Biochemist: The target is the bacterial TetR/AcrR family repressor of the lmrAB and yxaGH operons: MATAAKHRNSIIASAIRLFRQRGYAATGLNDILKHSGAPKGSLYHYFPGGKEQLGEEAVTVAAEVVTQTLTDLRSQHACAPDMLRGYGQLLAGWVTQAGFAEGCPIATTLLETTPQSPPLALAGQQAFARWCEVFVLQLRDDGVAAERAQRWAQLMICTVEGALLLSRVQASALPITQACDDLAALIESAAPAP

The starting nanobody, numbered sequentially, is: QVQLVQSGGGLVQAGGSLRLSCAASVRLPPTWAMGWYRQAPGKQRELVADIIGRYPLYYADSGKGRFTISRDNAKNTVYLQMNRLKPEDTAVYYCHAIDIFDEPRDAWGQGTQVTVSS

Modelled complex:
Amino acid sequence: MATAAKHRNSIIASAIRLFRQRGYAATGLNDILKHSGAPKGSLYHYFPGGKEQLGEEAVTVAAEVVTQTLTDLRSQHACAPDMLRGYGQLLAGWVTQAGFAEGCPIATTLLETTPQSPPLALAGQQAFARWCEVFVLQLRDDGVAAERAQRWAQLMICTVEGALLLSRVQASALPITQACDDLAALIESAAPAP
Amino acid sequence: QVQLVQSGGGLVQAGGSLRLSCAASVRLPPTWAMGWYRQAPGKQRELVADIIGRYPLYYADSGKGRFTISRDNAKNTVYLQMNRLKPEDTAVYYCHAIDIFDEPRDAWGQGTQVTVSS
């Protein structure tokens, strides 16, 4: 009885996991139901818009997890290069624990569904903008000018996304830690001394 | 283990307001969603509202426009503001927290009675 009530969360959790493991197109609603243990009626009750609605919500939930993770990292580090190194180490741990069988929790869906799905494209745009903003705030606190902070934050996101792809392809966390450490060092060397 | 401690229930007249609070015993990782469920006598437990980070995920139609979920991550606390209460809102309200990202750990609060008199 109590476990039946939590089916909405179980469905979303399964969607997030299966999408980052298998991709969006390869994951059917029946796969999500089987993985979550939820009854079919619960899925259609909570997600009457079907797979596209569930995909949009899975992207939104996963993106918010990452935004909060980045916010926590910012509170733990004195500068953006150290924040990026910390993120690299955290992601390295995550991909290793996952046996390199998982990709970025939102890019694995968005690469297949955009631009042809406007709701997923909007969810993705908002997600990446929020992630960039966390790095922008730290870069500006570090003294980086606003325009450059925006461009460097985007470069950091691009670097991480590319590194996650390489990590999965190579079954190794090294692309993540090396790319984050090297970009952090480049940012440090480009920043003016106080 | 995560423990969830609820407060803020009680008896209120129809049209009144209550704010439910639920505090987690430890800081929850960003992968955890929190939410509120309710169970009226003779009815199934239903999800009322749910939140991840500061982003509300879901509001049940029965409380939509009247209920607001919010979360204070610094205090490890989730709130349900319930306005314009109706006798139909009478139920035991349960706080719930669940890891929606990694794997499958959840916790329930002890439950708090909300009674709305006409």

Structural biologist: All structures and binding effects here are computed, and only experiments could confirm them.

Biochemist: What happens with Arg27Tyr and Pro30Gly in CDR1, plus Asp50Asn and Tyr58Leu in CDR2?

Structural biologist: The modelled interaction gets much weaker. Originally, Arg27 pairs with target Asp72, Pro30 rests on target Gln68, Asp50 hydrogen-bonds to target Asn9, and Tyr58 lies against target Arg8 and Tyr46. The variant has no reliable placement, so the cause is unresolved.

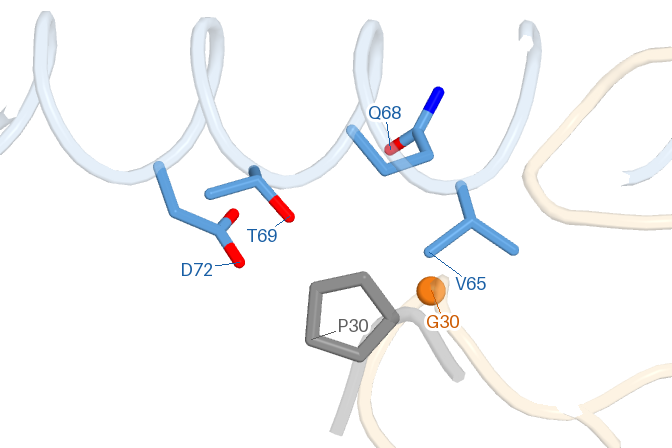
Pro30Gly near target Gln68 and Asp72, with the old side chain gray, the new orange and target residues blue. The close-ups each come from a single predicted structure, whose polar contacts are dashed; the discussion ignores those that don't recur across predictions.

Biochemist: Back on the starting sequence, what about Gly53Ser in CDR2 with Ile98Val, Phe101Val and Asp106Tyr in CDR3?

Structural biologist: The calculation strongly disfavors them and finds no dependable binding position. Valine may be too small to replace Phe101 against target Ile16, Arg20, Ala62, Val65 and Pro105, while tyrosine cannot keep Asp106's salt bridge to target Lys6.

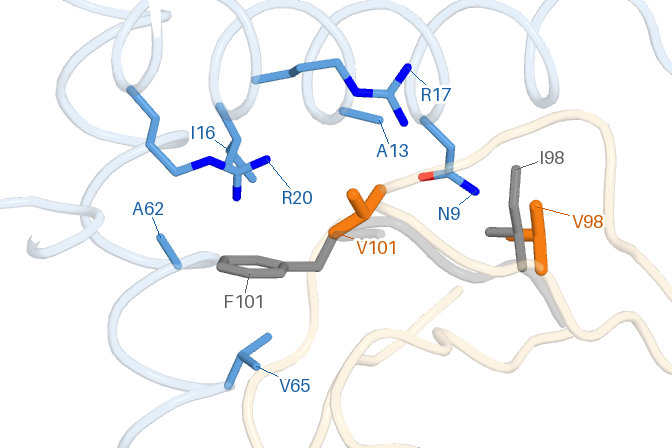
Phe101Val and Ile98Val with target Asn9, Ile16, Arg20 and Val65.

Biochemist: And Gly53Asp, Ile100Phe and Phe101Tyr?

Structural biologist: The modelled interaction is far weaker, with an uncertain docking position. Ile100 originally fits against target Asn9, Ile12, Ala13 and Val61, where a rigid ring might crowd. Asp53 could also be repelled by target Glu64.

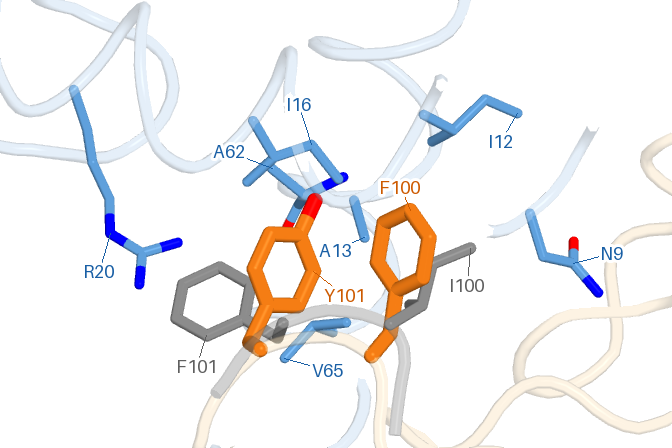
Phe101Tyr and Ile100Phe, overlaid on the earlier pose, near target Ile12, Ala13 and Ile16.

Biochemist: How do Gly53Arg, Leu57Trp, Tyr58Phe and Ile100Val fare?

Structural biologist: They are heavily disfavored by the calculation. Tryptophan adds bulk where Leu57 meets target Val61, and valine shortens position 100, but without a trustworthy structure I cannot single out either.

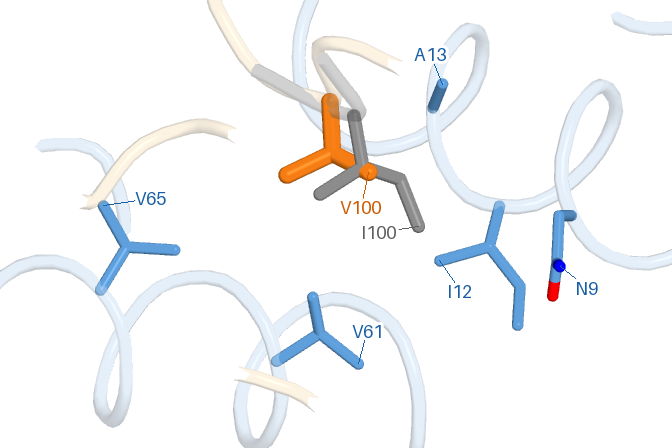
Ile100Val near target Ile12, Ala13 and Val61.

Biochemist: Take Ile52Asp and Tyr55His, both in CDR2.

Structural biologist: The modelled interaction weakens sharply, and no convincing complex emerges. Ile52 originally covers target Glu64 and Val65, and Tyr55 covers target Thr60 and Glu64. Aspartate plausibly suits neither an acidic neighbor nor a hydrophobic one.

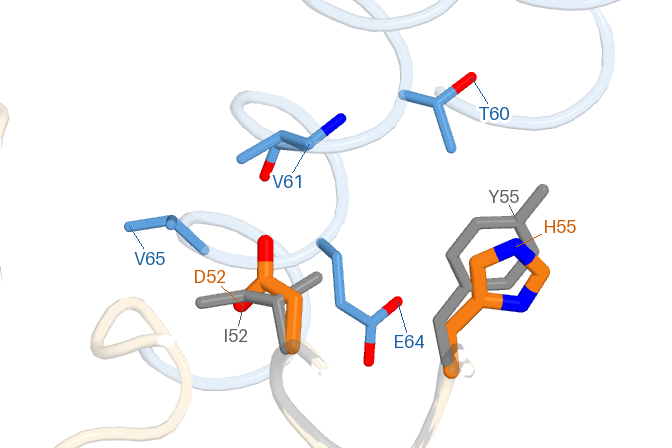
Ile52Asp and Tyr55His, overlaid on the earlier pose, near target Thr60, Glu64 and Val65.

Biochemist: What of Gly53Ser, Ile98Leu and Glu103Pro?

Structural biologist: The modelled interaction is essentially unchanged. Ser53 adds hydrogen bonds to target Glu64 and Gln68, and Leu98 keeps the contact with target Asn9. Pro103 touches target Ala13 but gives up the salt bridge to target Arg17. Gains and losses may cancel, and the starting design remains the running best.

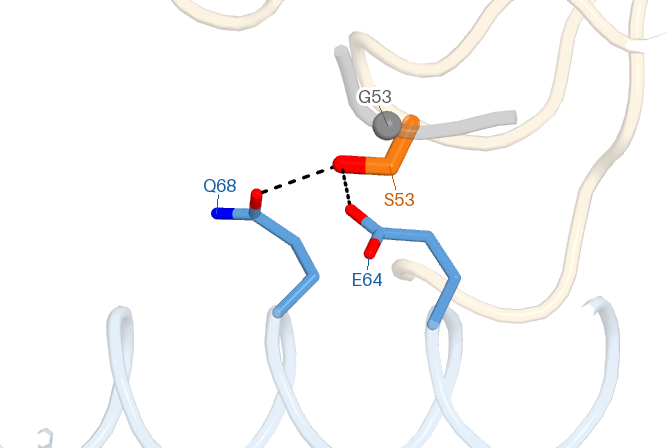
Gly53Ser beside target Glu64 and Gln68.

Biochemist: Suppose we take Tyr55Phe and Tyr58Val.

Structural biologist: The calculation disfavors that pair by a wide margin. Phe55 still lies on target Thr60 and Glu64, whereas Val58 loses target Tyr46 and only grazes target Arg8. That lost packing may matter, though the missing hydroxyl at 55 could too.

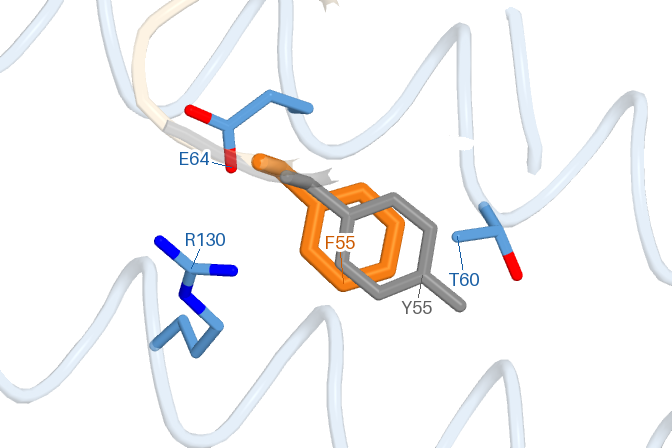
Tyr55Phe with target Thr60, Glu64 and Arg130.

Biochemist: What follows from Arg54Gly, Ile100Val, Phe101Tyr and Asp106Glu?

Structural biologist: The calculation has no real preference, so they are not kept. Tyr101 preserves the ring's contacts and adds a backbone hydrogen bond to target Arg17. Val100 no longer reaches target Asn9 or Ile12, and Glu106 loses the salt bridge to target Lys6.

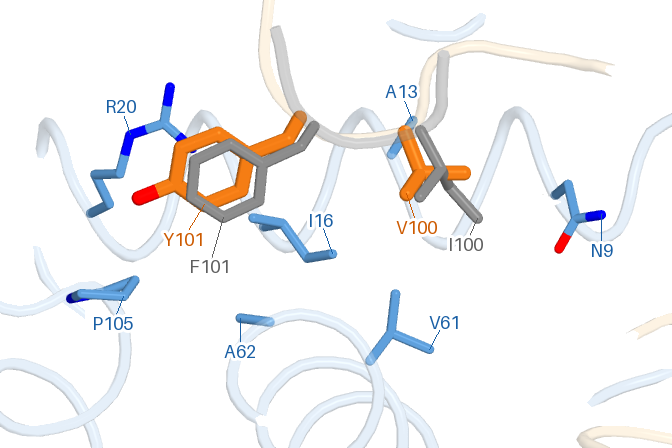
Phe101Tyr and Ile100Val near target Ala13, Ile16, Arg20 and Val61.

Biochemist: How about Pro30Trp, Ile52His and Glu103Phe?

Structural biologist: The modelled interaction gets weaker. Trp30 gains a hydrogen bond to target Asp72, His52 adds target Val61, and Phe103 spreads over target Ser10, Ala13, His35 and Ser36. However, the salt bridges from Arg27 to target Asp72 and Glu103 to target Arg17 disappear. The extra packing apparently does not compensate.

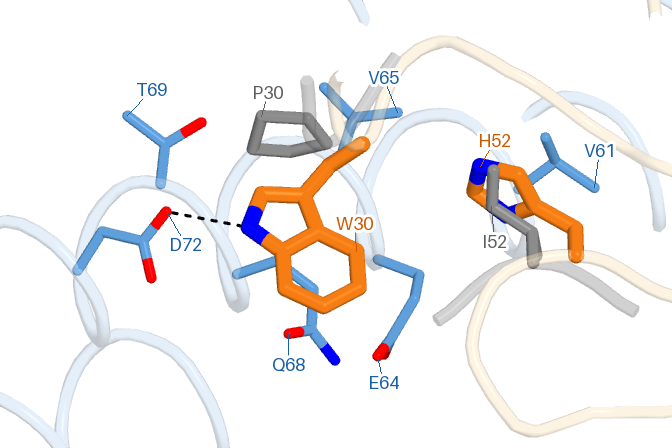
Pro30Trp and Ile52His near target Glu64, Val65, Gln68 and Asp72.

Biochemist: And Gly53Val, Tyr55Asn and Asp102Arg?

Structural biologist: These are disfavored by the calculation. Val53 settles against target Glu64 and Gln68, but Asn55 gives up most of the tyrosine's packing. Arg102 loses the backbone hydrogen bond to target Arg17 and brings a positive charge near it, which may be unfavorable.

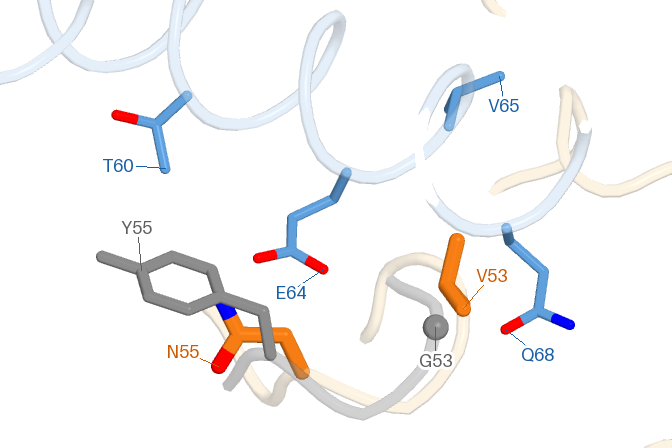
Gly53Val and Tyr55Asn with target Thr60, Glu64 and Gln68.

Biochemist: What do Arg27Asn and Pro30Ile do in CDR1?

Structural biologist: They leave the modelled interaction much weaker. Ile30 adds target Val65 to the Gln68 contact, but Asn27 cannot replace the salt bridge to target Asp72. Losing proline may also loosen the loop.

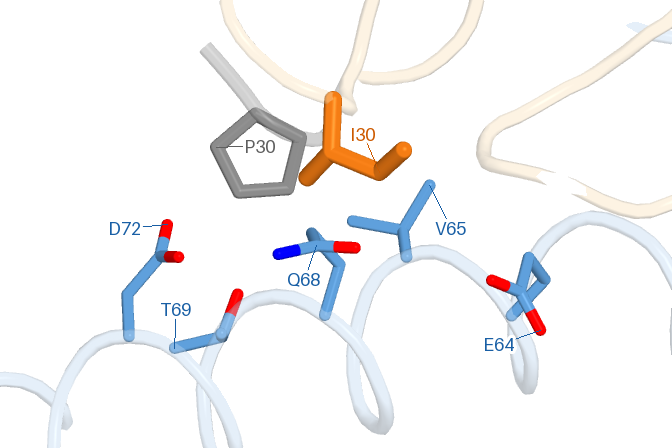
Pro30Ile near target Val65, Gln68 and Asp72.

Biochemist: Consider Thr31Ser, Tyr55Arg, Ile98Leu and Asp106Arg.

Structural biologist: The modelled interaction gets stronger, making this the running best. Arg55 keeps the packing on target Thr60 and Glu64 and could complement that glutamate's charge, although target Arg130 is close. Ser31 and Leu98 change little, and Glu103 gains a hydrogen bond to target Ser10. Arg106 abandons the salt bridge to target Lys6, so the contacts only partly explain the gain.

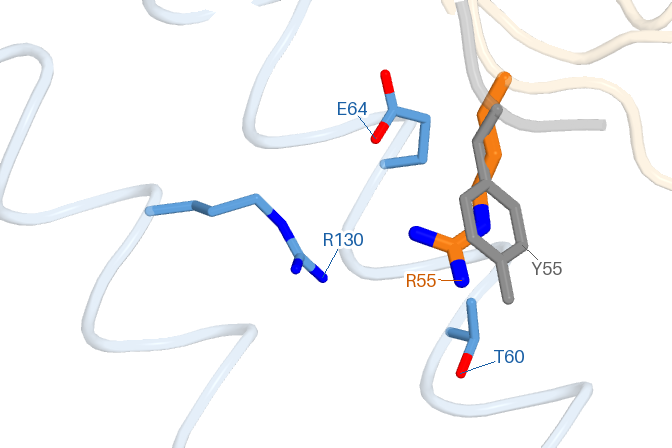
Tyr55Arg with target Thr60, Glu64 and Arg130.

Biochemist: On that background, what about Ala33Leu in CDR1 and Pro104Glu in CDR3?

Structural biologist: The calculation favors them, and both carry forward into the running best. Leu33 packs against target Asn9, which alanine scarcely reaches, while Asp50 trades its hydrogen bond there for a salt bridge to target Arg8. Neither residue at 104 makes a steady contact. Better filling near target Asn9 is a plausible explanation, though not an isolated one.

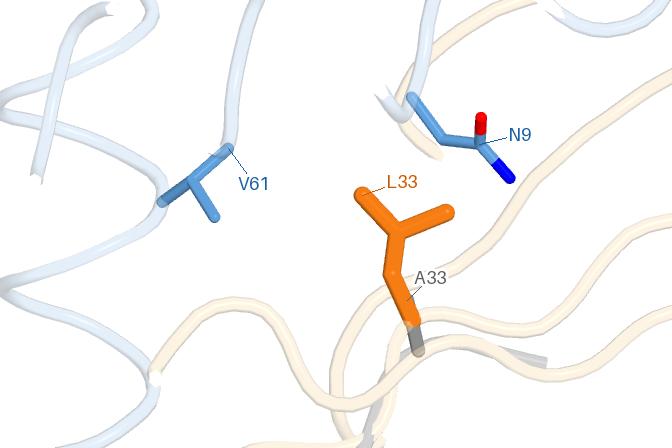
Ala33Leu near target Asn9 and Val61.

Biochemist: How do Ser31Thr, Leu33Ile, Ile100Val and Phe101Tyr compare?

Structural biologist: The modelled interaction becomes far weaker. Ile33 still meets target Asn9, but positions 100 and 101 both lose target Val65, and Asp50 loses target Arg8. The same two CDR3 mutations appear in an earlier neutral design, so their effect may depend on their surroundings.

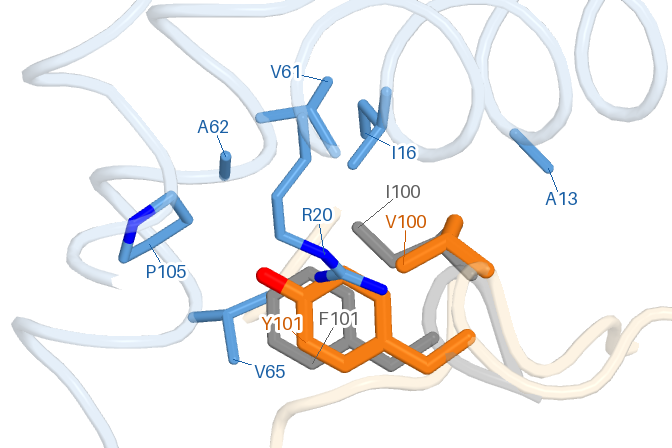
Phe101Tyr and Ile100Val near target Ala13, Ile16 and Val65.

Biochemist: What about Arg27Ser, Arg55Gly and Glu103Gln?

Structural biologist: This design is strongly disfavored by the calculation. Ser27 loses target Asp72, and Gly55 leaves target Thr60 and Glu64 without its packing. Gln103 gains hydrogen bonds to target Ser14 and His35, seemingly too little to offset removing both arginines.

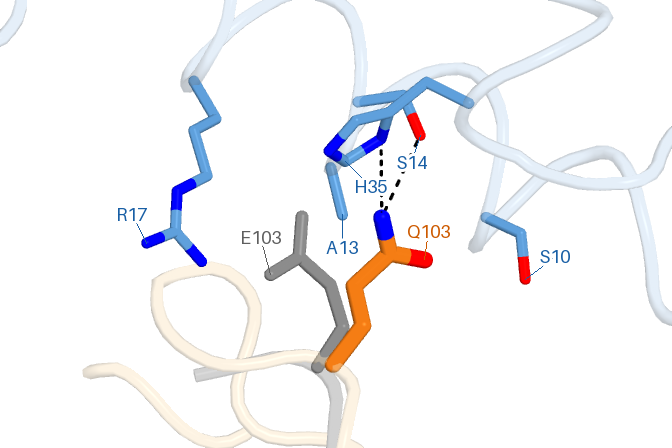
Glu103Gln with target Ala13, Ser14 and His35.

Biochemist: And Asp50Asn, Ile52Ala, Tyr58Trp and Arg106Tyr?

Structural biologist: The modelled interaction gets much weaker. Asn50 exchanges the salt bridge to target Arg8 for a hydrogen bond to target Asn9. Ala52 loses target Val61 and Val65, probably leaving a hydrophobic gap. Trp58 retains the tyrosine's partners, and Tyr106 makes no lasting contact.

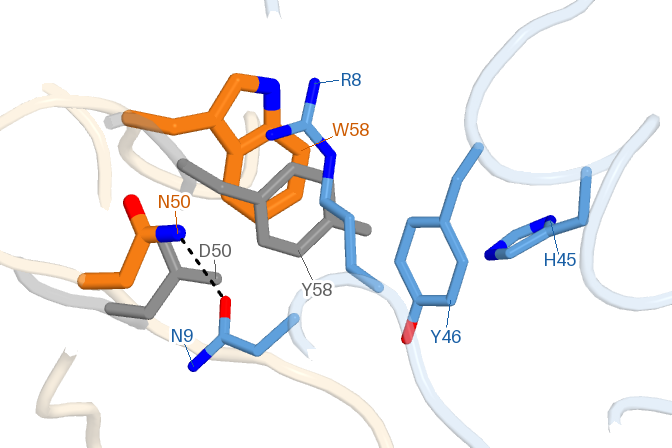
Tyr58Trp and Asp50Asn near target Arg8, Asn9 and Tyr46.

Biochemist: What happens with Tyr58Ser, Ile100Met and Asp102Asn?

Structural biologist: The modelled interaction strengthens, and this becomes the running best. Met100 reaches target Ile12, Ala13 and Val61, where isoleucine in the previous running best meets Ala13 and Val65. Its flexible chain may fit better between these helices. Arg54 gains a backbone hydrogen bond to target Gln68, while Ser58 and Asn102 have no steady contacts. Both Tyr58's packing and Arg27's salt bridge vanish, so neither is indispensable in the model.

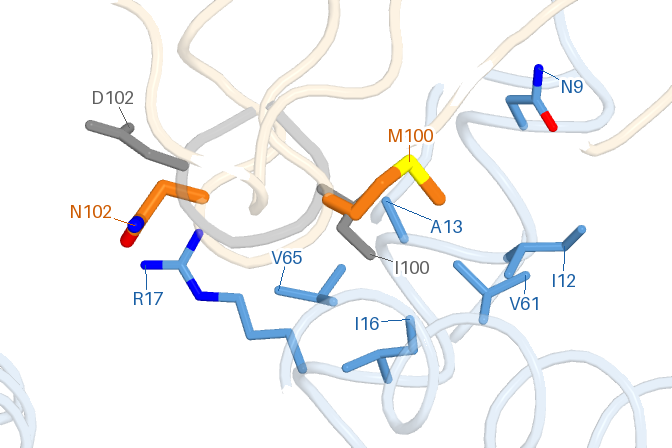
Ile100Met and Asp102Asn near target Ile12, Ala13, Arg17 and Val61.

Biochemist: Which design is best overall?

Structural biologist: That last one, with a confidently modelled interaction much stronger than at the start: QVQLVQSGGGLVQAGGSLRLSCAASVRLPPSWLMGWYRQAPGKQRELVADIIGRRPLSYADSGKGRFTISRDNAKNTVYLQMNRLKPEDTAVYYCHALDMFNEERRAWGQGTQVTVSS

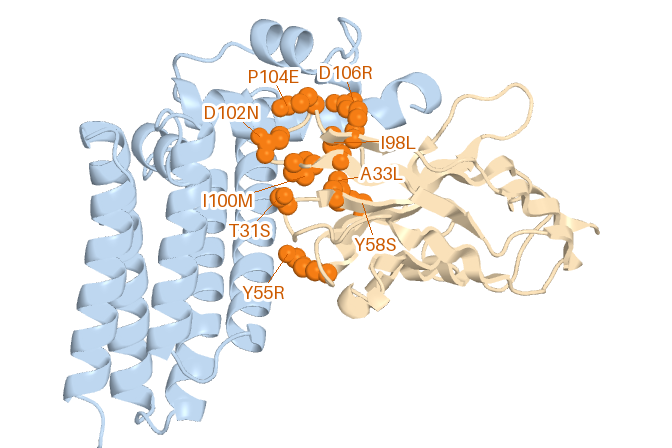
The final complex, with the target pale blue, the binder pale orange and side chains that differ from the start as orange spheres.

Biochemist: So what does this target want from a binder?

Structural biologist: The predictions favor a hydrophobic center in CDR3: flexible Met100 against target Ile12, Ala13 and Val61, and aromatic Phe101 against target Ile16, Ala62, Val65, Trp94 and Pro105. Around target Asn9, they favor aliphatic Leu33 and Leu98 with Asp50 as a hydrogen-bond partner. Ile52 and Pro30 cover the helix bearing target Val65 and Gln68, and framework Tyr37 and Trp108 rest on target Lys6.

At the edges, they favor matching charges, with acidic Glu103 and Glu104 facing target Arg17 and long, basic Arg55 beside target Glu64.

The calculation disfavors designs that shrink binder positions 52 or 55, reduce Phe101 to valine, put acid at 52, or replace Pro30 or Arg27. Those mutations always come with others, so they are cautions, and no single one is shown to be responsible.